# Fitting a helical minibinder to a Bosea phage ABA sandwich domain

A tryptophan on a β-strand, flanked by a glutamate and a histidine, marks the site studied here on the phage ABA sandwich domain-containing protein from unclassified Bosea. A helix and a loop bearing acidic side chains lie nearby, as does an arginine.

Target sequence: MISEILIDEVERGFGSDPRLDADTLRALGFTSKGDGHWHFEGMTIWNSSRSVTKSLDLVIALVEWRLPDLEWHSSGQKTPCARYTAVIRSGSELGRNFEGTATSPARALLGAFLRAVRAERHGE

Starting minibinder, 86 residues: SRREARRAEYRFLLGFTLARARFLQKWLDDMPDASEEDRREARRILRDARAVARDDSDDVDEQIERLRALNRRIRALIRRVRRAAA

Computed backbone of the complex, before any changes:
């Protein structure tokens, strides 16, 4: 279940957060097997070397695996307050935009991604 | 203005295409079972995206179409890679 509480924690938190990494992957449908990795429908995430609250590349992999028809951007620009934005959008004129704002590019894109997946699960 | 909107669309699409192409190259390089042909195509796509970025043409609509074509190539490659991984 992708709750608003989960999204808020992703966007408001700082740095790498292993508990939040696990909660996020579970909410996305991943399971942890005895091999030390996370698995869901042919995608594998190496638990020991990857963190969705830290790694922008890993979040991009999730977006491309789960939402390959959508476009995305994660800002590398920040204000002095280190606020980053990200967007996931349809390429069509009637598509929806999903935005995230967070303390890092990875967390911002992850926030946008969780909103997009939640919307898809609800048929939106 | 319409002109500003098209330039903003170009900048967004260019940034997306470059980031996506860089990710795709890294993803295939880290995949032991990826075919060499797919790895070469990922490298070509990144090279072609960078060529768009360095082109100083004033024809924004033409540049947008080049980026759209690159993204069709990227989506096709991703679909092939996902099928092989399944």
């Amino acid at each position: 279940m992708i709750s608003e509480i989960l999204i808020d924690e992703v966007e408001r938190g700082f740095g790498s957060d292993p508990r939040l990494d696990a909660d996020t992957l579970r909410a996305l449908g991943f399971t942890s097997k005895g091999d030390g990795h996370w698995h869901f429908e042919g995608m594998t995430i190496w638990n020991s070397s990857r963190s969705v609250t830290k790694s922008l590349d890993l979040v991009i992999a999730l977006v491309e695996w789960r939402l390959p028809d959508l476009e995305w951007h994660s800002s590398g620009q920040k204000t002095p307050c280190a606020r980053y934005t990200a967007v996931i959008r349809s390429g069509s004129e009637l598509g929806r935009n999903f935005e995230g704002t967070a303390t890092s590019p990875a967390r911002a894109l992850l926030g946008a991604f969780l909103r997009a997946v939640r919307a898809e699960r609800h048929g939106e | 203005s319409r002109r500003e909107a098209r330039r903003a669309e170009y900048r967004f699409l260019l940034g997306f295409t470059l980031a996506r192409a860089r990710f795709l190259q890294k993803w295939l390089d880290d995949m032991p079972d990826a075919s060499e042909e797919d790895r070469r195509e990922a490298r070509r796509i990144l090279r072609d995206a960078r060529a768009v970025a360095r082109d100083d043409s004033d024809d924004v609509d033409e540049q947008i179409e080049r980026l759209r074509a690159l993204n069709r190539r990227i989506r096709a490659l991703i679909r092939r890679v996902r099928r092989a991984a399944a």

No experiment backs the structures or binding outcomes below; all are computed predictions. Each mutant is made from the best binder so far, called the reference, and compared with it. The starting design is the first reference.

## F23P/D30K

Phe23, in the binder's first helix, rests against Ile60, Ala61 and Glu64 of the target helix, while binder Asp30 has no lasting target contact. What happens with proline at 23 and lysine at 30?

Prediction: The mutant is far less likely to bind, by the model, and is dropped. No reliable bound arrangement emerges. Proline probably disturbs the helix as well as removing the aromatic ring, though Lys30 may contribute.

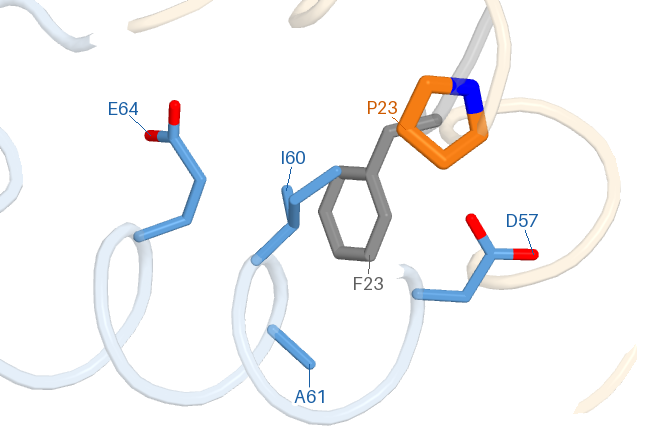
F23P laid onto the reference pose, with the old side chain gray, the new one orange, and target Asp57, Ile60, Ala61 and Glu64 blue. These views use one predicted model apiece and draw its polar contacts as dashes; a bond that most other predictions lack is treated as absent in the text.

## F12L/F16A

Binder Phe12 lies against target His73, Val87 and Arg89, and binder Phe16 against target Glu71 and Trp72. How do leucine and alanine fare in their places?

Prediction: Predicted affinity decreases sharply, and the reference stands. The model cannot place the binder with confidence. The smaller side chains probably leave the target's strands poorly covered.

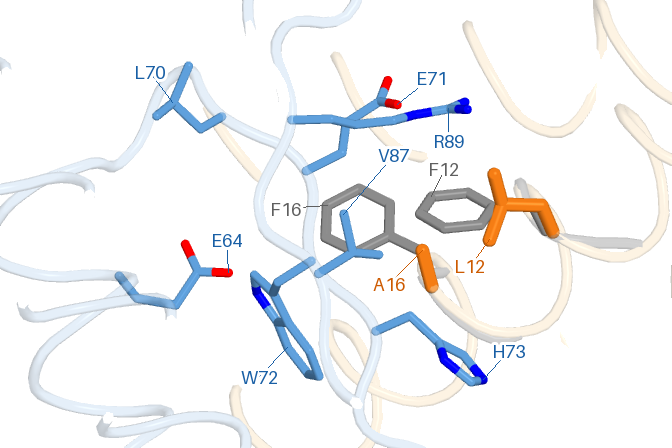
F12L/F16A laid onto the reference pose, near target Glu71, Trp72, His73, Val87 and Arg89.

## R20A/F23R

Binder Arg20 forms a salt bridge with target Glu64 and a hydrogen bond to the backbone of target Pro68, while binder Phe23 covers the target helix. What follows from alanine at 20 and arginine at 23?

Prediction: The pair is predicted to be very harmful and is discarded. No dependable pose is found. Losing a charge pair and putting a charge against nonpolar target Ile60 and Ala61 are both plausible causes.

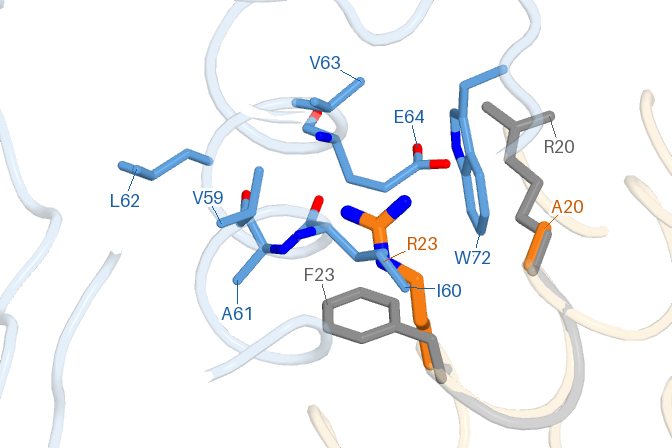
R20A/F23R laid onto the reference pose, near target Ile60, Ala61, Glu64 and Trp72.

## L13A/K26E

Binder Leu13 only grazes target Glu71, and binder Lys26 forms a salt bridge with target Asp57. What do alanine at 13 and glutamate at 26 do?

Prediction: Predicted binding is much weaker, so neither is kept. The binder's placement becomes uncertain. Repulsion between its Glu26 and target Asp57 is a likely cause, although the loss of leucine cannot be separated from it.

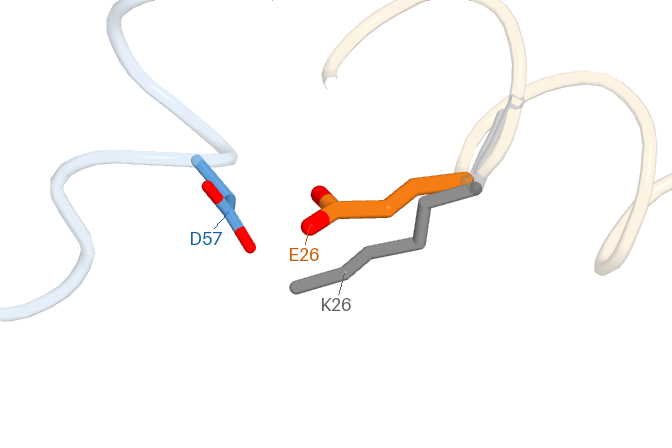
K26E laid onto the reference pose, beside target Asp57.

## F12Y

The ring of binder Phe12 meets target His73, Val87 and Arg89. What comes of adding a hydroxyl to it?

Prediction: Predicted affinity increases, and this mutant becomes the reference. Tyr12 still leans on target Arg89 and now hydrogen-bonds to it and to target Glu71. Elsewhere, binder Trp27 gains contact with target Ala61, while binder Glu9 loses its salt bridge to target Arg89. A ring with a polar tip probably suits this charged patch better than a purely nonpolar one.

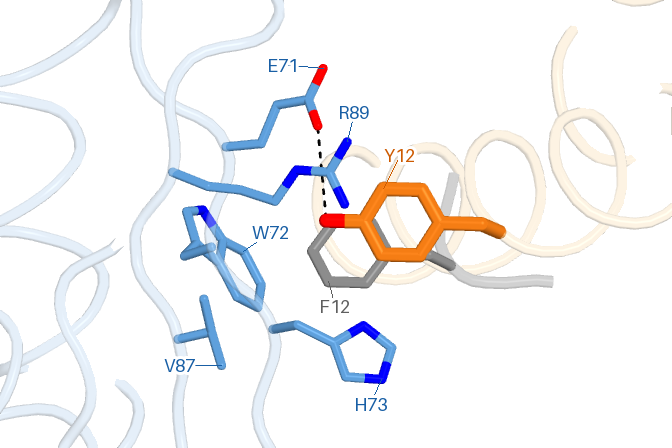
F12Y among target Glu71, Trp72, His73, Val87 and Arg89.

## F16W/F23W

Binder Phe16 sits on target Glu71 and Trp72, and binder Phe23 on target Asp57, Ile60, Ala61 and Glu64. What if both become tryptophan?

Prediction: The pair is predicted to strengthen binding and is carried forward. Both residues keep their partners, while Trp16 also reaches target His73 and Trp23 hydrogen-bonds to the backbone of target Asp57. Binder Met31 meets target Trp46, but binder Trp27 leaves target Trp65, and target Asp69 loses packing with binder Arg75 and a salt bridge with binder Arg79. The indoles, with their broader faces and NH donors, probably outweigh these losses, though neither can be credited alone.

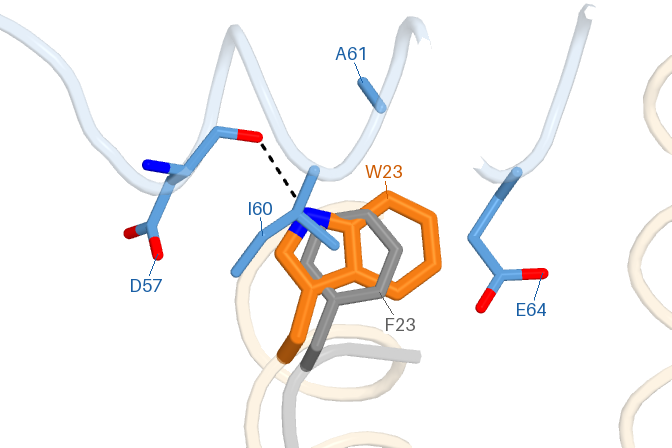
F23W beside target Asp57, Ile60, Ala61 and Glu64.

## Y12L/W16A

Binder Tyr12 now touches target His73 and hydrogen-bonds to target Arg89, and binder Trp16 spans target Glu71 to His73. How do leucine and alanine perform in this setting?

Prediction: By the model, this mutant is much less likely to bind, and it is set aside. It has no convincing pose. As with F12L/F16A, the strands appear to need aromatic cover, even with Trp23 in the binder.

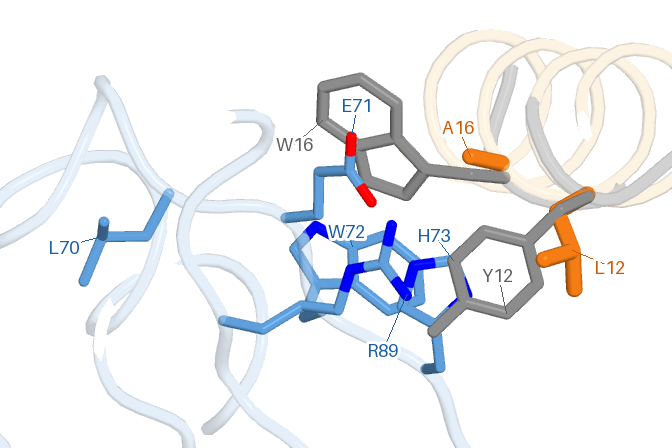
Y12L/W16A laid onto the reference pose, near target Glu71, Trp72, His73 and Arg89.

## K26R

Binder Lys26 lies against target Asp57 and pairs with its charge. Does arginine make a difference?

Prediction: The mutation is predicted to be harmless but offers no clear gain, so the reference keeps lysine. Arg26 preserves the salt bridge without the packing, and binder Tyr12 regains a hydrogen bond to target Glu71. Either positive side chain seems to serve.

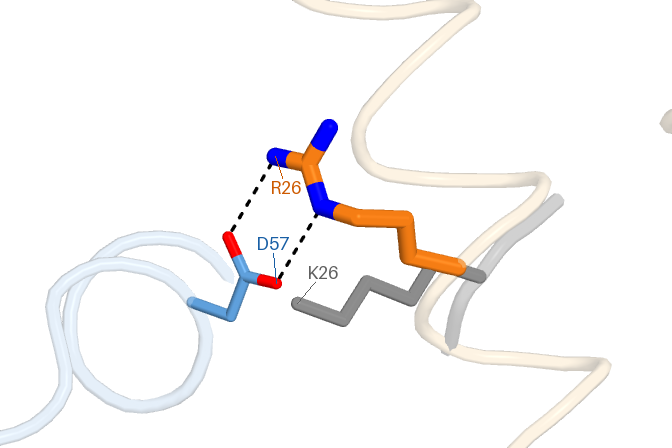
K26R beside target Asp57.

## R75D

Arg75, in the binder's third helix, forms a salt bridge with Asp69 in a target loop. What is the effect of reversing its charge?

Prediction: Predicted affinity decreases greatly, and arginine stays. Asp75 makes no stable target contact, and packing is lost between binder Arg20 and target Glu64 and between binder Met31 and target Trp46. Repulsion from the acidic loop probably loosens the wider interface.

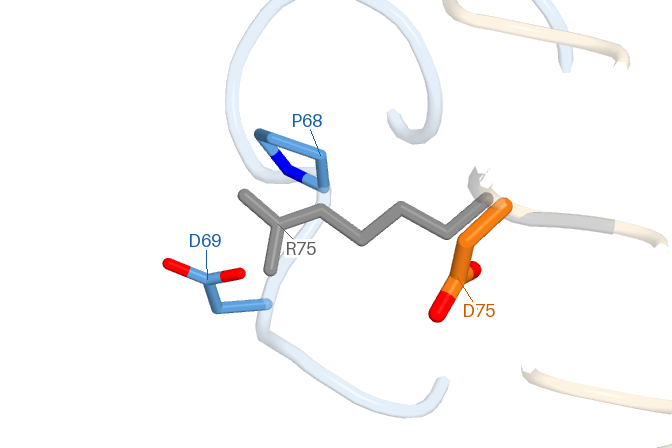
R75D near target Pro68 and Asp69.

## K26R/D30T

Binder Lys26 pairs with target Asp57, whereas binder Asp30 has no regular partner on the target. What do arginine at 26 and threonine at 30 do together?

Prediction: Predicted binding is stronger, and both enter the reference. Arg26 keeps the salt bridge, and Thr30 makes no lasting target contact. Since K26R alone changes little, D30T appears responsible, by itself or in combination. The contacts do not explain the gain, though removing a negative charge near an acidic surface may help.

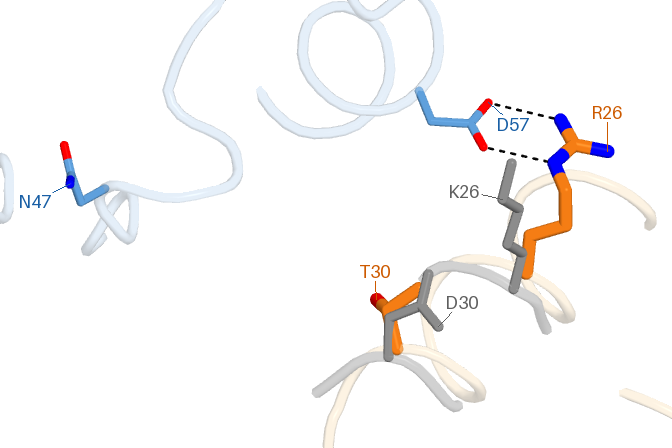
K26R/D30T with target Asn47 and Asp57.

## R26A/R75Y

Binder Arg26 and Arg75 form salt bridges with target Asp57 and Asp69, respectively. What happens when they become alanine and tyrosine?

Prediction: The pair is predicted to weaken binding severely and is rejected. Ala26 only brushes target Asp57, and Tyr75 only skims target Pro68 and Asp69. Such light contact probably cannot replace the lost charge pairing.

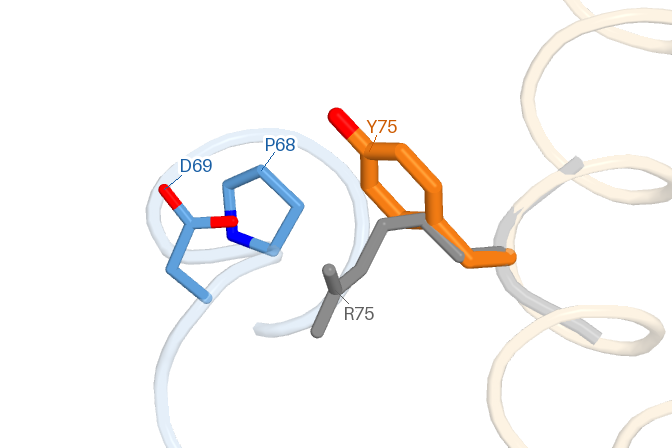
R75Y near target Pro68 and Asp69.

## L13F/R75K

Binder Leu13 has no consistent target contact in this reference, and binder Arg75 pairs with target Asp69. How do phenylalanine at 13 and lysine at 75 compare?

Prediction: Together they are predicted to be helpful, and the mutant becomes the reference. Lys75 retains the salt bridge, Phe13 lightly touches target Glu71, and binder Arg20 recovers its hydrogen bond to the backbone of target Pro68. A subtle improvement in seating is possible, but the contacts do not single out either mutation.

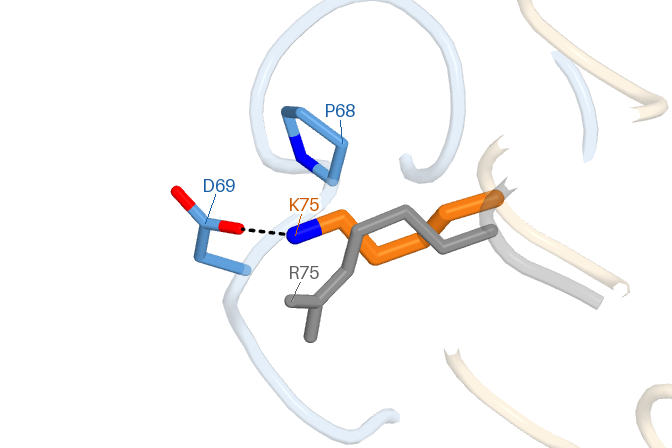
R75K near target Pro68 and Asp69.

## W16N

Binder Trp16 covers target Glu71, Trp72 and His73 and hydrogen-bonds to the backbone of that Trp72. What does asparagine do here?

Prediction: Predicted binding is far weaker, and tryptophan is retained. The model finds no trustworthy pose. This single mutation isolates position 16 and suggests that a small polar group, even one able to form hydrogen bonds, cannot stand in for a broad ring.

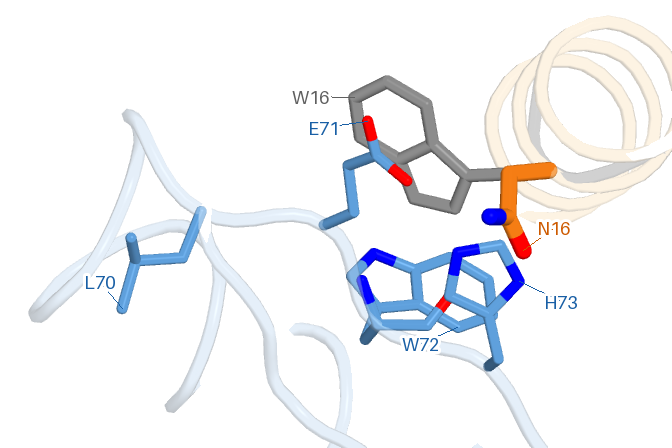
W16N laid onto the reference pose, beside target Leu70, Glu71, Trp72 and His73.

## E9K/R20K

Binder Glu9 no longer holds a target contact. Binder Arg20 engages the target through a salt bridge to Glu64, a hydrogen bond to the Pro68 backbone and packing against Trp72. What if both binder residues become lysine?

Prediction: Predicted affinity decreases steeply, leaving the reference unchanged. The bound arrangement is unresolved. Lysine keeps the charge at 20 but lacks arginine's flat, branched tip, which may be needed to reach several partners at once. An effect of Lys9 cannot be excluded.

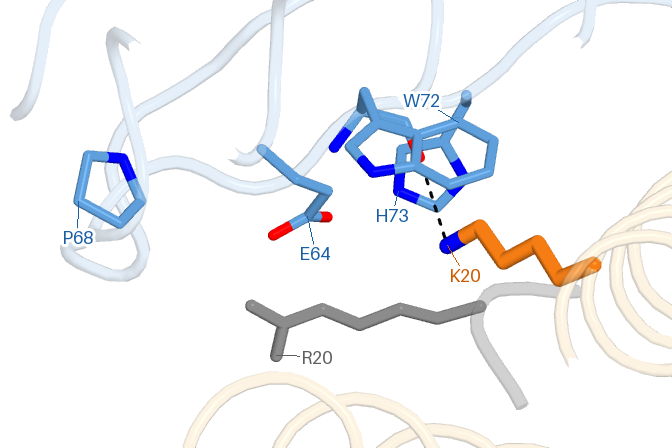
R20K among target Glu64, Pro68, Trp72 and His73.

## A86S

Ala86, at the binder's C-terminus, makes glancing contact with target Gly42. What changes with serine?

Prediction: Predicted affinity is about the same, and the reference stands. Ser86 has no persistent target contact, so its hydroxyl apparently finds no useful partner.

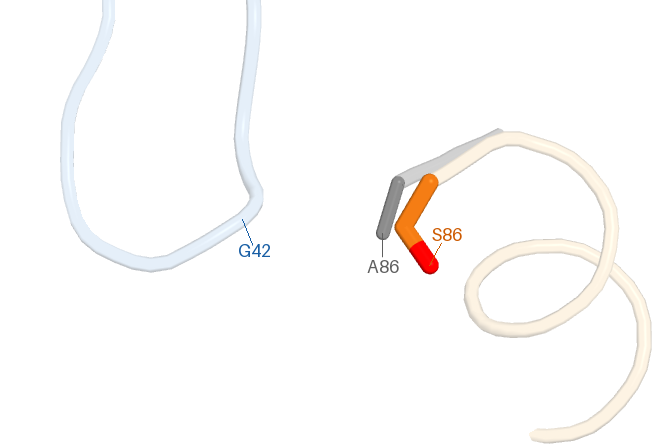
A86S near target Gly42.

## A86G

Binder Ala86 just reaches target Gly42. What happens when its methyl group is removed?

Prediction: Glycine is predicted to be harmless, but is not adopted. The faint contact disappears. Together with the serine result, this suggests that the terminus contributes little.

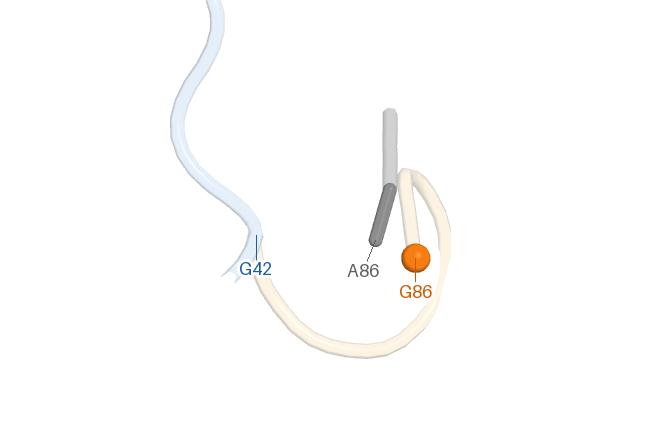
A86G near target Gly42.

## R20V/W27Q

Binder Arg20 links target Glu64, Pro68 and Trp72, while binder Trp27 grazes target Ala61. How do valine at 20 and glutamine at 27 fare?

Prediction: The mutant is less likely to bind, by the model, and is not kept. The binder takes a different pose. Val20 rests against target Glu64, and Gln27 hydrogen-bonds to the backbone of target Gly42 and meets target Trp46. These contacts apparently do not make up for the lost arginine interactions, though either mutation could drive the shift.

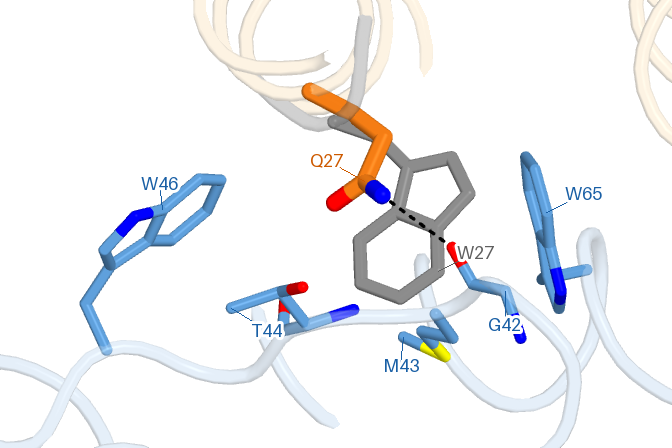
W27Q with the old binder laid onto the new pose, near target Gly42, Met43, Thr44, Trp46 and Trp65.

## What this target wants from a binder

The best design carries F12Y/L13F/F16W/F23W/K26R/D30T/R75K, and its predicted binding is far stronger than that of the start, with a confidently modelled interface.

Final sequence: SRREARRAEYRYFLGWTLARARWLQRWLDTMPDASEEDRREARRILRDARAVARDDSDDVDEQIERLRALNRRIKALIRRVRRAAA

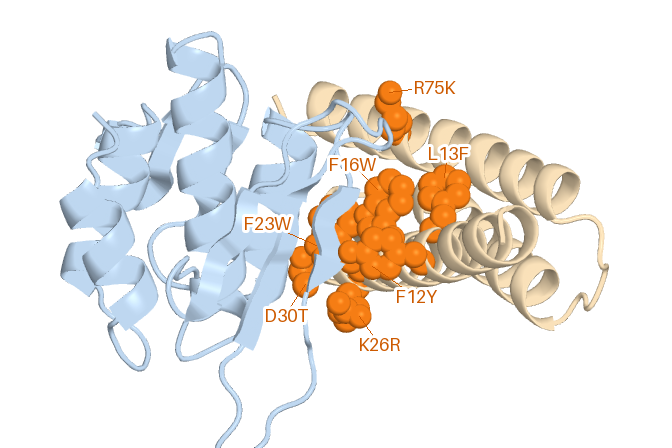
The whole final complex, with the target pale blue, the binder pale orange and the side chains that differ from the start as orange spheres.

The predictions favor an aromatic face on the binder's first helix: tyrosine at 12 against target His73 and Arg89, tryptophan at 16 across the strand bearing target Trp72, and tryptophan at 23 along the target helix. Both binder tryptophans also hydrogen-bond to the target backbone.

They also favor positive side chains opposite the target's acids: arginine at 20 for Glu64, and arginine or lysine at 26 for Asp57 and at 75 for Asp69. Threonine is preferred to aspartate at binder position 30, at least alongside Arg26. Binder Ala19, Ile78 and Arg82 contact target Trp72, Glu64 and Trp65, respectively, but remain untested, and position 86 accepts other small residues.

The changes to avoid, by these predictions, are a small side chain at 16 and an acid at 75. Paired mutations also argue, less directly, against removing the ring at 12, putting proline or arginine at 23, replacing Arg20, or giving up the positive charge at 26.